Student: The target is the bacterial toxin HicA: MSSAERLLARMRQTAAGWGQDNLDALYKGFGFQAREGKHTVYKHPKYPQLRATVPRHGSLAKGYVRYAVKLIDTLKSLEEGGDE

The starting nanobody, numbered sequentially like the target, is: EVQLLESGGGEVQPGGSLRLSCAASGFTFSSYFMSWYRQAPGKQREWVSTIGLLDFIDYAESVKGRFTISRDNAKNTLYLQMSSLRAEDTAVYYCAKVDEEYFGEDYGDEGVDYWGQGTLVTVKP

Predicted starting complex, target first:
């Protein structure tokens, strides 16, 4: 199990207590590419509909963590069942 | 121009139900996260719920299990079904178009691009 998969498992258990660096490690570990701007934008190169925007500063609302889990679960579904 | 027009507010007894609607125009509705916020008298505006892309839905803890957000992208309309209403739910409810995937749970209303005018919900004591 990769470190990104361990992060995902922990984030599924709770959305509390995570920061921007944790989401960065999660997204990059699942192959998302980051682009900097006013916010950091993560996009998956194979599935560009999978994207997220994360604020660069401040406390991280739990919704960002929950959305990240949703995106990666969707990625896994696309990789497993893509021709159904 | 972006327009957000809320409706469906009114007076209701405790334990009652209401459904709020927000008619949206002037942008590609299906491409954006949409949120509900509320503001009780004398209080700051607070986040209620967000509906996003990929069927993502999230709720403030105070409304989980009682409120249901939904959207109809064909009609450019956002909904909030409210049930088991309590006196503390009395507020002006606002439809919000958010800039990105901005979640206001801990930040309040930062990241909201456009607000509706609001619709008043009154839950009788």
């Amino acid at each position: 199990m990769s470190s990104a998969e361990r992060l995902l498992a922990r984030m599924r258990q709770t959305a509390a207590g995570w920061g921007q660096d944790n989401l960065d490690a999660l997204y990059k570990g699942f192959g998302f590419q980051a682009r900097e701007g006013k916010h950091t934008v993560y996009k998956h190169p194979k599935y560009p509909q999978l994207r997220a925007t994360v604020p660069r500063h401040g406390s991280l609302a739990k919704g960002y963590v929950r959305y990240a889990v949703k995106l990666i679960d969707t990625l896994k579904s696309l990789e497993e069942g893509g021709d159904e | 121009e972006v327009q957000l027009l809320e409706s469906g507010g009114g007076e209701v007894q405790p334990g009652g139900s209401l459904r709020l609607s927000c008619a949206a125009s002037g942008f590609t509705f299906s491409s954006y996260f949409m949120s509900w916020y509320r503001q009780a008298p004398g209080k700051q505006r607070e986040w209620v719920s967000t509906i996003g892309l990929l069927d993502f839905i999230d709720y403030a803890e105070s409304v989980k299990g009682r409120f249901t957000i939904s959207r109809d992208n064909a009609k450019n309309t956002l909904y909030l079904q409210m049930s088991s209403l309590r006196a503390e739910d009395t507020a002006v409810y606002y439809c919000a178009k958010v800039d990105e995937e901005y979640f206001g749970e801990d930040y309040g209303d930062e990241g909201v691009d456009y607000w509706g005018q609001g619709t008043l919900v009154t839950v009788k004591p």

Tutor: All structures and binding outcomes here are computational predictions, not measurements.

Student: What does D58V/Y102T do to the nanobody?

Tutor: Predicted binding is weaker. In the parent, binder D58 forms a salt bridge with target R66, while Y102 only grazes target Y64. Valine cannot supply that negative charge, which may explain the loss, but the mutant has no reliable pose to check.

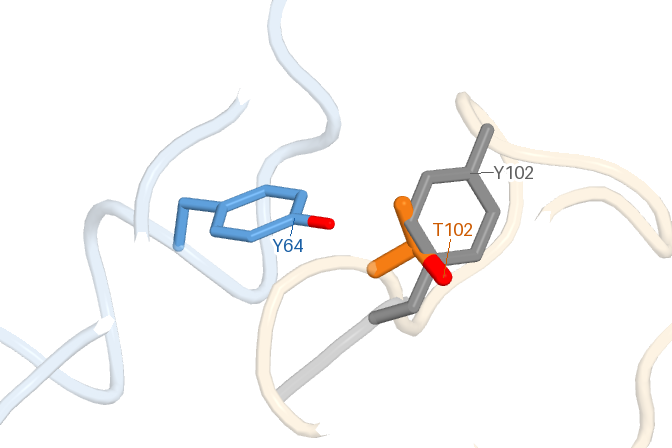
Y102T is overlaid on the parent's pose near target Y64, with the old side chain gray, the new one orange and the target blue. Each close-up shows one of several predicted models, with close polar atoms joined by dashes; the text counts only contacts that most of the models share.

Student: What about Y102W/F103I?

Tutor: The pair is predicted to be damaging. Both original CDR3 rings only brush target Y64, and their replacements cannot be placed with confidence. Such light contacts do not explain the result.

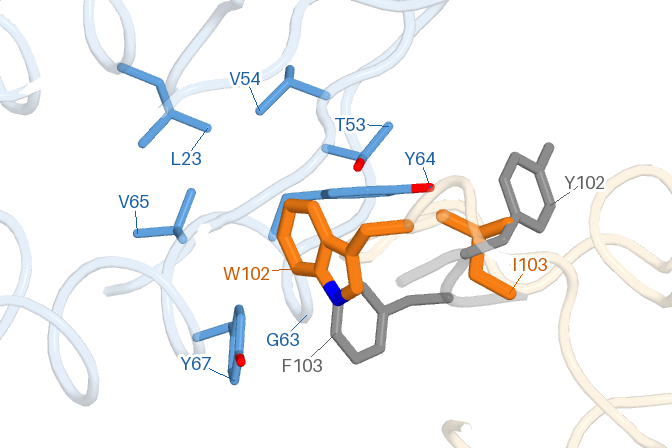
Y102W/F103I is laid onto the parent's pose near target G63, Y64 and Y67.

Student: How does F33Y/E101P/Y102S fare?

Tutor: It weakens predicted binding. Binder E101 pairs with target R51, rests against A52 and hydrogen-bonds to T53, all on a target strand. Proline removes the carboxylate and restricts the backbone, a plausible cost, though with three changes and no dependable pose the cause stays open.

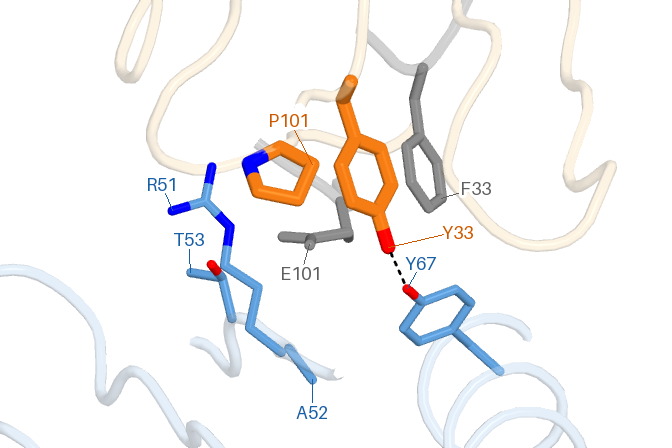
F33Y and E101P are shown with target R51, A52, T53 and Y67.

Student: And F56W/Y107T?

Tutor: Binding is predicted to be weaker. Binder F56 lies against R66 and Y67 on a target helix, and Y107 hydrogen-bonds to the backbone of target S59. Tryptophan may fit poorly, or threonine may fall short, but their contacts are uncertain.

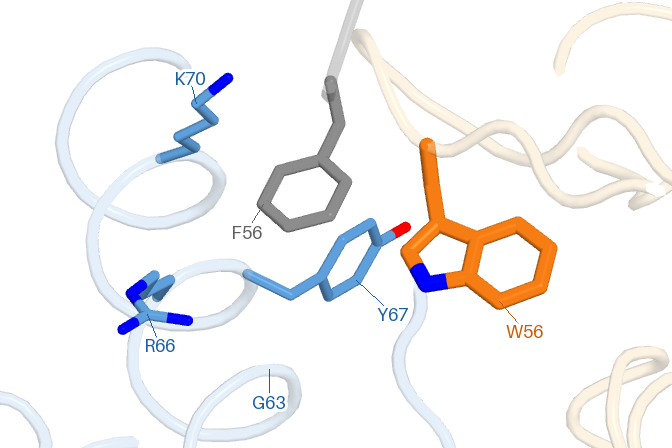
F56W appears beside target G63, R66, Y67 and K70.

Student: What happens with D58Q/F103E?

Tutor: These changes are predicted to be damaging, and no clear pose emerges. Glutamine neutralizes the binder's partner for target R66, while glutamate puts a charge where a ring skims target Y64. Either could be responsible.

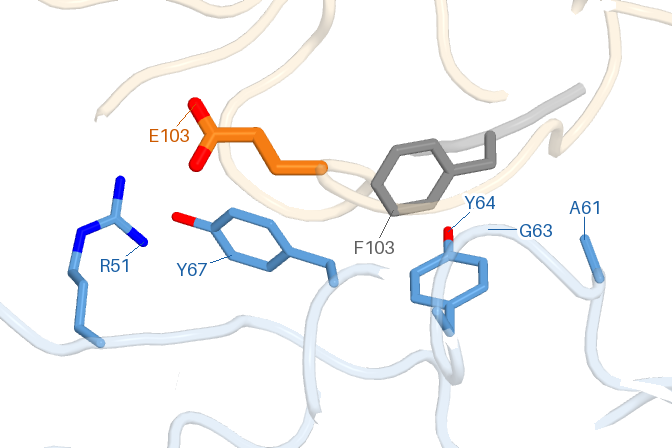
F103E is superimposed on the parent's pose near target G63, Y64 and Y67.

Student: What about F103M/Y107Q?

Tutor: This is predicted to be tolerated, with binding about unchanged. Binder M103 nestles against target G63, Y64 and Y67, where phenylalanine had only a glancing contact. Q107 gives up the hydrogen bond to target S59 and leans on target A61. Gain and loss may cancel, and the starting design remains the parent.

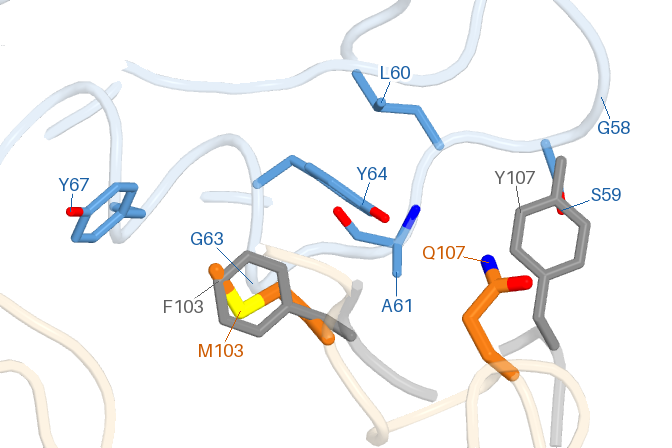
F103M/Y107Q is shown with target S59, A61, G63, Y64 and Y67.

Student: And F33I/F56H?

Tutor: Predicted binding weakens. Both binder phenylalanines press against target Y67, with F56 also meeting target R66. Isoleucine has no ring and histidine is smaller and more polar, so poorer packing is likely, although the mutant's placement is unresolved.

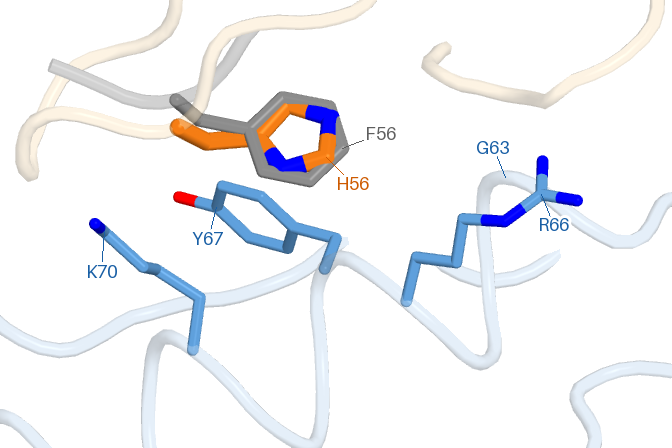
F56H is drawn with target G63, R66, Y67 and K70.

Student: What does E101W/D106V do?

Tutor: It is predicted to be damaging. The binder loses two acids, E101 at target R51 and T53, and D106 against target A61. There is no trustworthy pose, but tryptophan cannot reproduce the salt bridge, which suggests one cause.

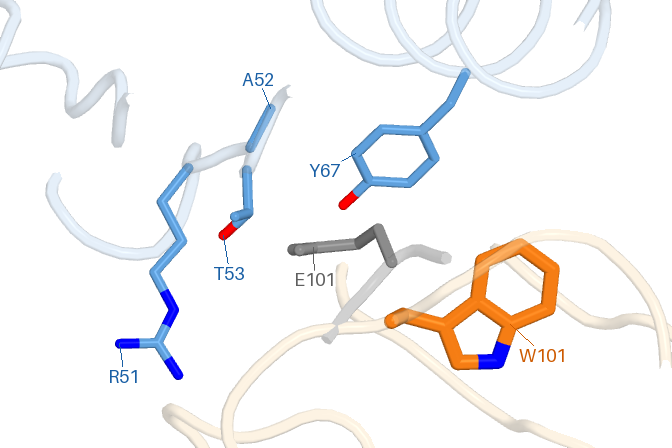
E101W is shown near target R51, A52, T53 and Y67.

Student: Suppose F33Y/D58V/E101P are combined?

Tutor: Weaker binding is predicted. This removes the binder's charged partners for both target R66 and R51, and adds a hydroxyl beside target Y67. Lost charge pairing is a reasonable inference, though the new contacts cannot be established.

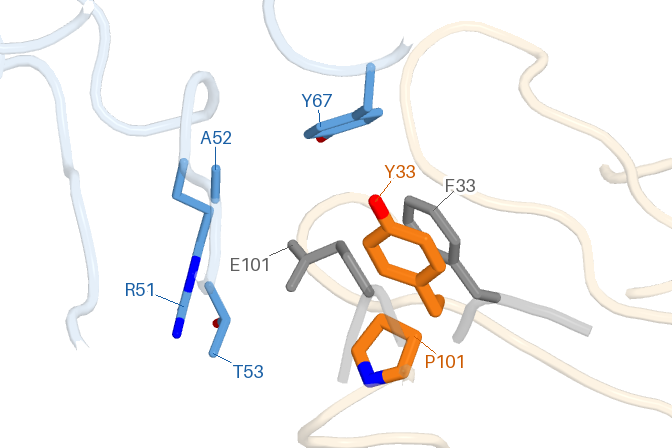
F33Y and E101P appear alongside target R51, A52, T53 and Y67.

Student: How about D58E/E105D?

Tutor: Predicted binding is stronger. Binder E58 keeps the salt bridge to target R66 and now packs against it too, perhaps thanks to its extra methylene. Position 105 merely trades a faint contact with target G63 for one with A61. The contacts point toward D58E without isolating it, and both changes enter the parent.

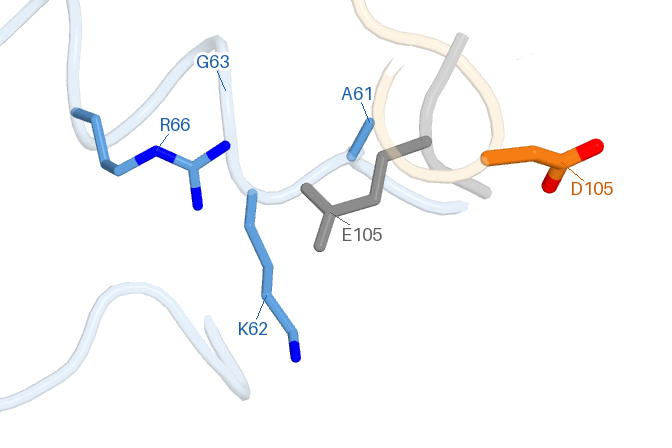
E105D is shown with target A61, K62, G63 and R66.

Student: On that parent, what does F56I/E101F/Y102I do?

Tutor: It is predicted to be damaging. Here binder F56 spans target R66, Y67 and K70, while E101 hydrogen-bonds to target T53 and has a backbone hydrogen bond with target Y64. Losing a broad ring and a polar side chain could both matter, but the mutant lacks a convincing pose.

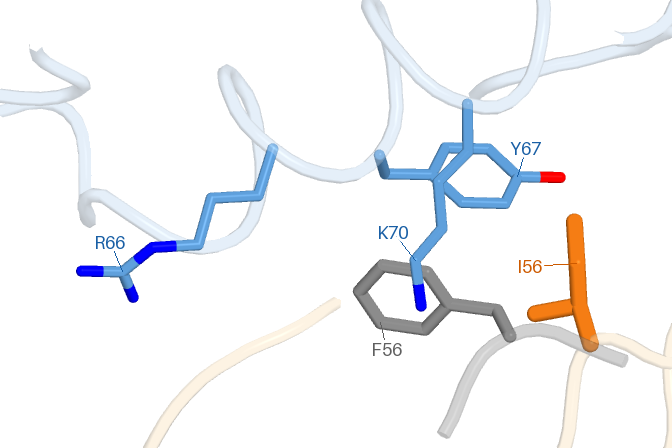
F56I appears with target R66, Y67 and K70.

Student: And F56Y/Y102D/G104D?

Tutor: Predicted binding is far weaker, with no reliable placement. The binder gains a hydroxyl by the target helix, and acids at positions that scarcely reach target Y64 and A61. Replacing glycine might also constrain CDR3, but the contacts do not account for so large a drop.

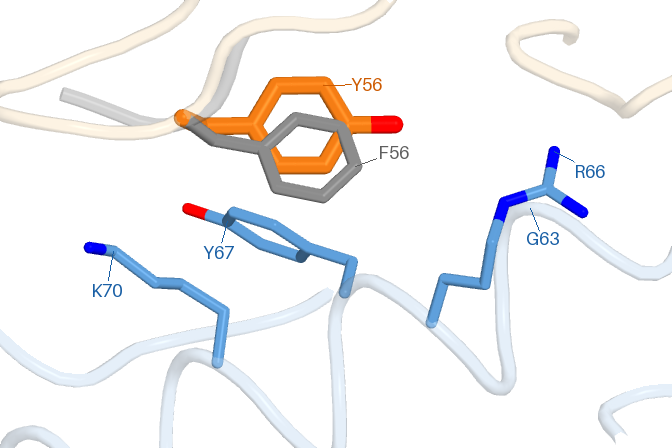
F56Y is overlaid on the parent's pose beside target R66, Y67 and K70.

Student: What about F33W/L53K/D99E?

Tutor: This set is predicted to be advantageous. Binder W33 still lies against target Y67, K53 hardly touches it, like the leucine before, and position 99 has no lasting contact either way. Elsewhere, binder L54 gains packing with target K70 and E58 with target G63, although the binder's framework K64 comes near the similarly charged target R66. The larger ring may seat the binder better, but its contribution is not isolated. All three changes carry forward.

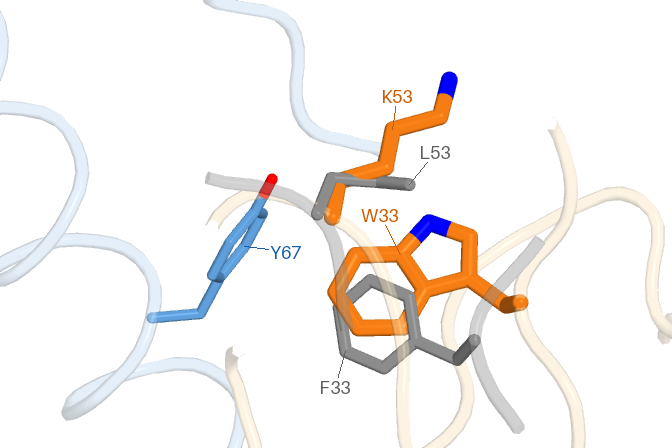
F33W and L53K are drawn with target Y67.

Student: How does W33Y/D105E/D109G fare?

Tutor: Much weaker binding is predicted. In this parent, W33 meets target Y67, D105 packs and hydrogen-bonds with H57 in a target loop, and D109 has no steady partner. A smaller ring or a longer acid could upset those fits, though the mutant's pose is uncertain.

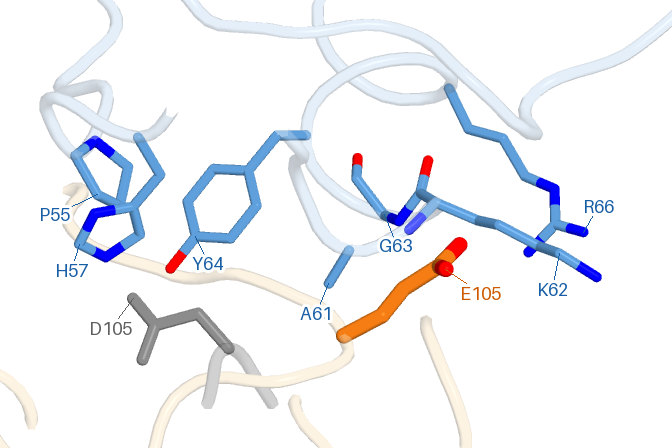
D105E is laid onto the parent's pose near target P55, H57 and Y64.

Student: And V98A/Y107E?

Tutor: It strengthens predicted binding and becomes the parent. Binder position 98 has no persistent target contact before or after, and E107 rests against target H57 just as tyrosine does. The contacts leave the gain unexplained; an extra acid may suit this basic surface, or alanine may help the loop settle.

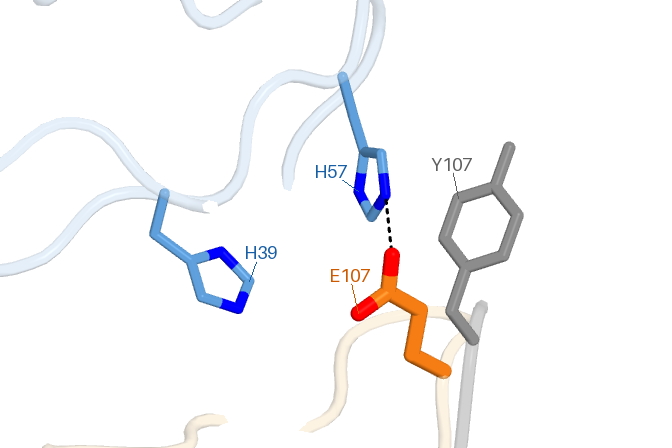
Y107E is shown beside target H39 and H57.

Student: What does W33I/E58D do?

Tutor: It is predicted to be severely damaging. Binder I33 loses hold of target Y67, while D58 keeps the salt bridge and packing with target R66 but no longer packs against G63. The pose shifts: binder Y102 settles on target Y64, but L54 loses its packing with target K70, and E100 with target T53. The salt bridge alone seems insufficient to hold the arrangement.

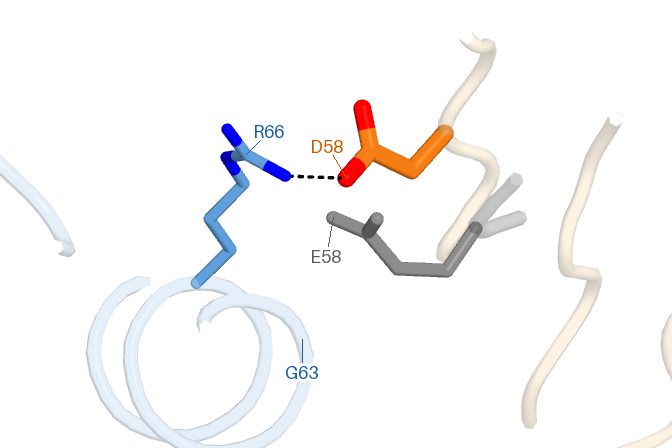
E58D appears with target G63 and R66.

Student: What about L54W/F103N?

Tutor: Predicted binding is far weaker. In the parent, L54 sits against target K70, and F103 now covers target G63, Y64 and Y67, with a backbone hydrogen bond to Y64. Tryptophan may crowd the helix, and asparagine offers little nonpolar surface, but no dependable pose supports either idea.

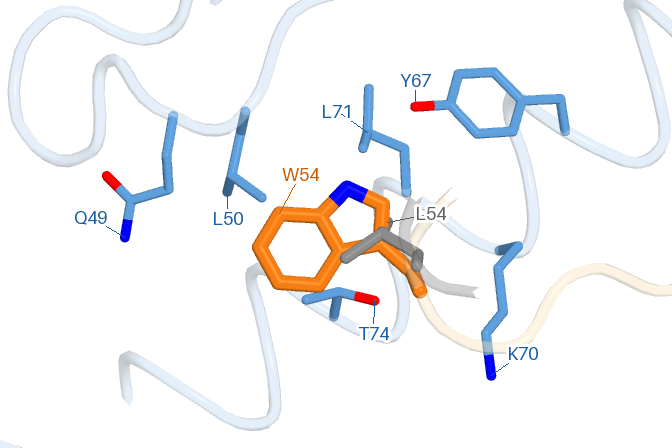
L54W is shown among target Y67, K70, L71 and T74.

Student: And E101F/F103E?

Tutor: The swap is predicted to weaken binding. Binder position 101 leaves target T53 and Y67 for G63 and Y64, losing its hydrogen bond to the T53 backbone. E103 packs with target A61 and Y64 and makes hydrogen bonds to G63 and Y64, but also gives up Y67. Binder Y102 picks up target H39. Apparently the new contacts do not repay those lost.

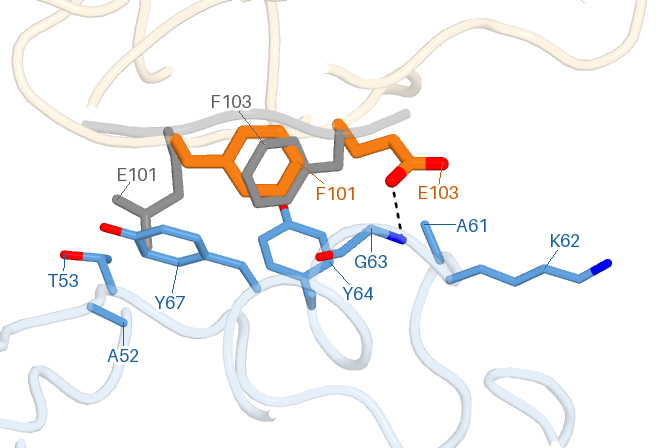
E101F/F103E is drawn with target T53, A61, G63, Y64 and Y67.

Student: How does F56P/E100L fare?

Tutor: It is predicted to be highly damaging. Proline removes the binder ring lying across target R66, Y67 and K70. Leucine cannot replace E100's salt bridge to target R51 or its hydrogen bond to target T53. Both helix and strand contacts probably suffer, though the mutant cannot be confidently placed.

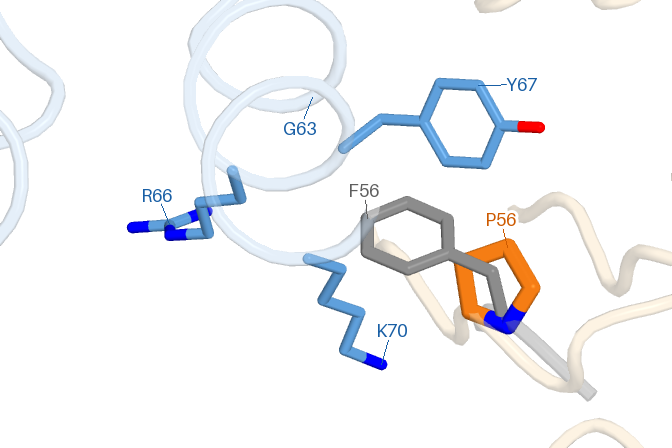
F56P appears beside target G63, R66, Y67 and K70.

Student: Which design is best overall?

Tutor: The one carrying F33W/L53K/D58E/V98A/D99E/E105D/Y107E, with a confidently modelled interface and far stronger predicted binding than the start: EVQLLESGGGEVQPGGSLRLSCAASGFTFSSYWMSWYRQAPGKQREWVSTIGKLDFIEYAESVKGRFTISRDNAKNTLYLQMSSLRAEDTAVYYCAKAEEEYFGDDEGDEGVDYWGQGTLVTVKP

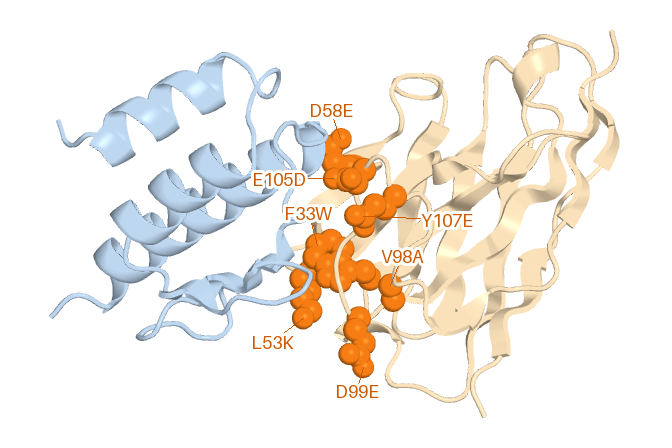
The whole final complex shows the target in pale blue and the binder in pale orange, with side chains that differ from the start as orange spheres.

Student: So what does HicA want from a binder?

Tutor: The predictions favor a nonpolar cluster on the target helix. Binder W33, F56 and F103 gather around target Y67, with L54 against target K70. Methionine looks tolerable at 103, at least alongside Y107Q in the starting design.

Around that cluster, they favor acids facing basic and polar residues. Binder E58, E100 and E110 form salt bridges with target R66, R51 and K38 respectively. E100 and E101 hydrogen-bond to target T53, while D105 and E107 engage target H57. Length may matter as well as charge, since the favored combination has glutamate at 58 and aspartate at 105.

They disfavor mutants that remove the binder's acids at 58, 100 or 101, put tyrosine or isoleucine at 33, replace F56 or Y102, enlarge L54 or make 103 polar. Those changes always come with others, so each warning is an inference from combinations.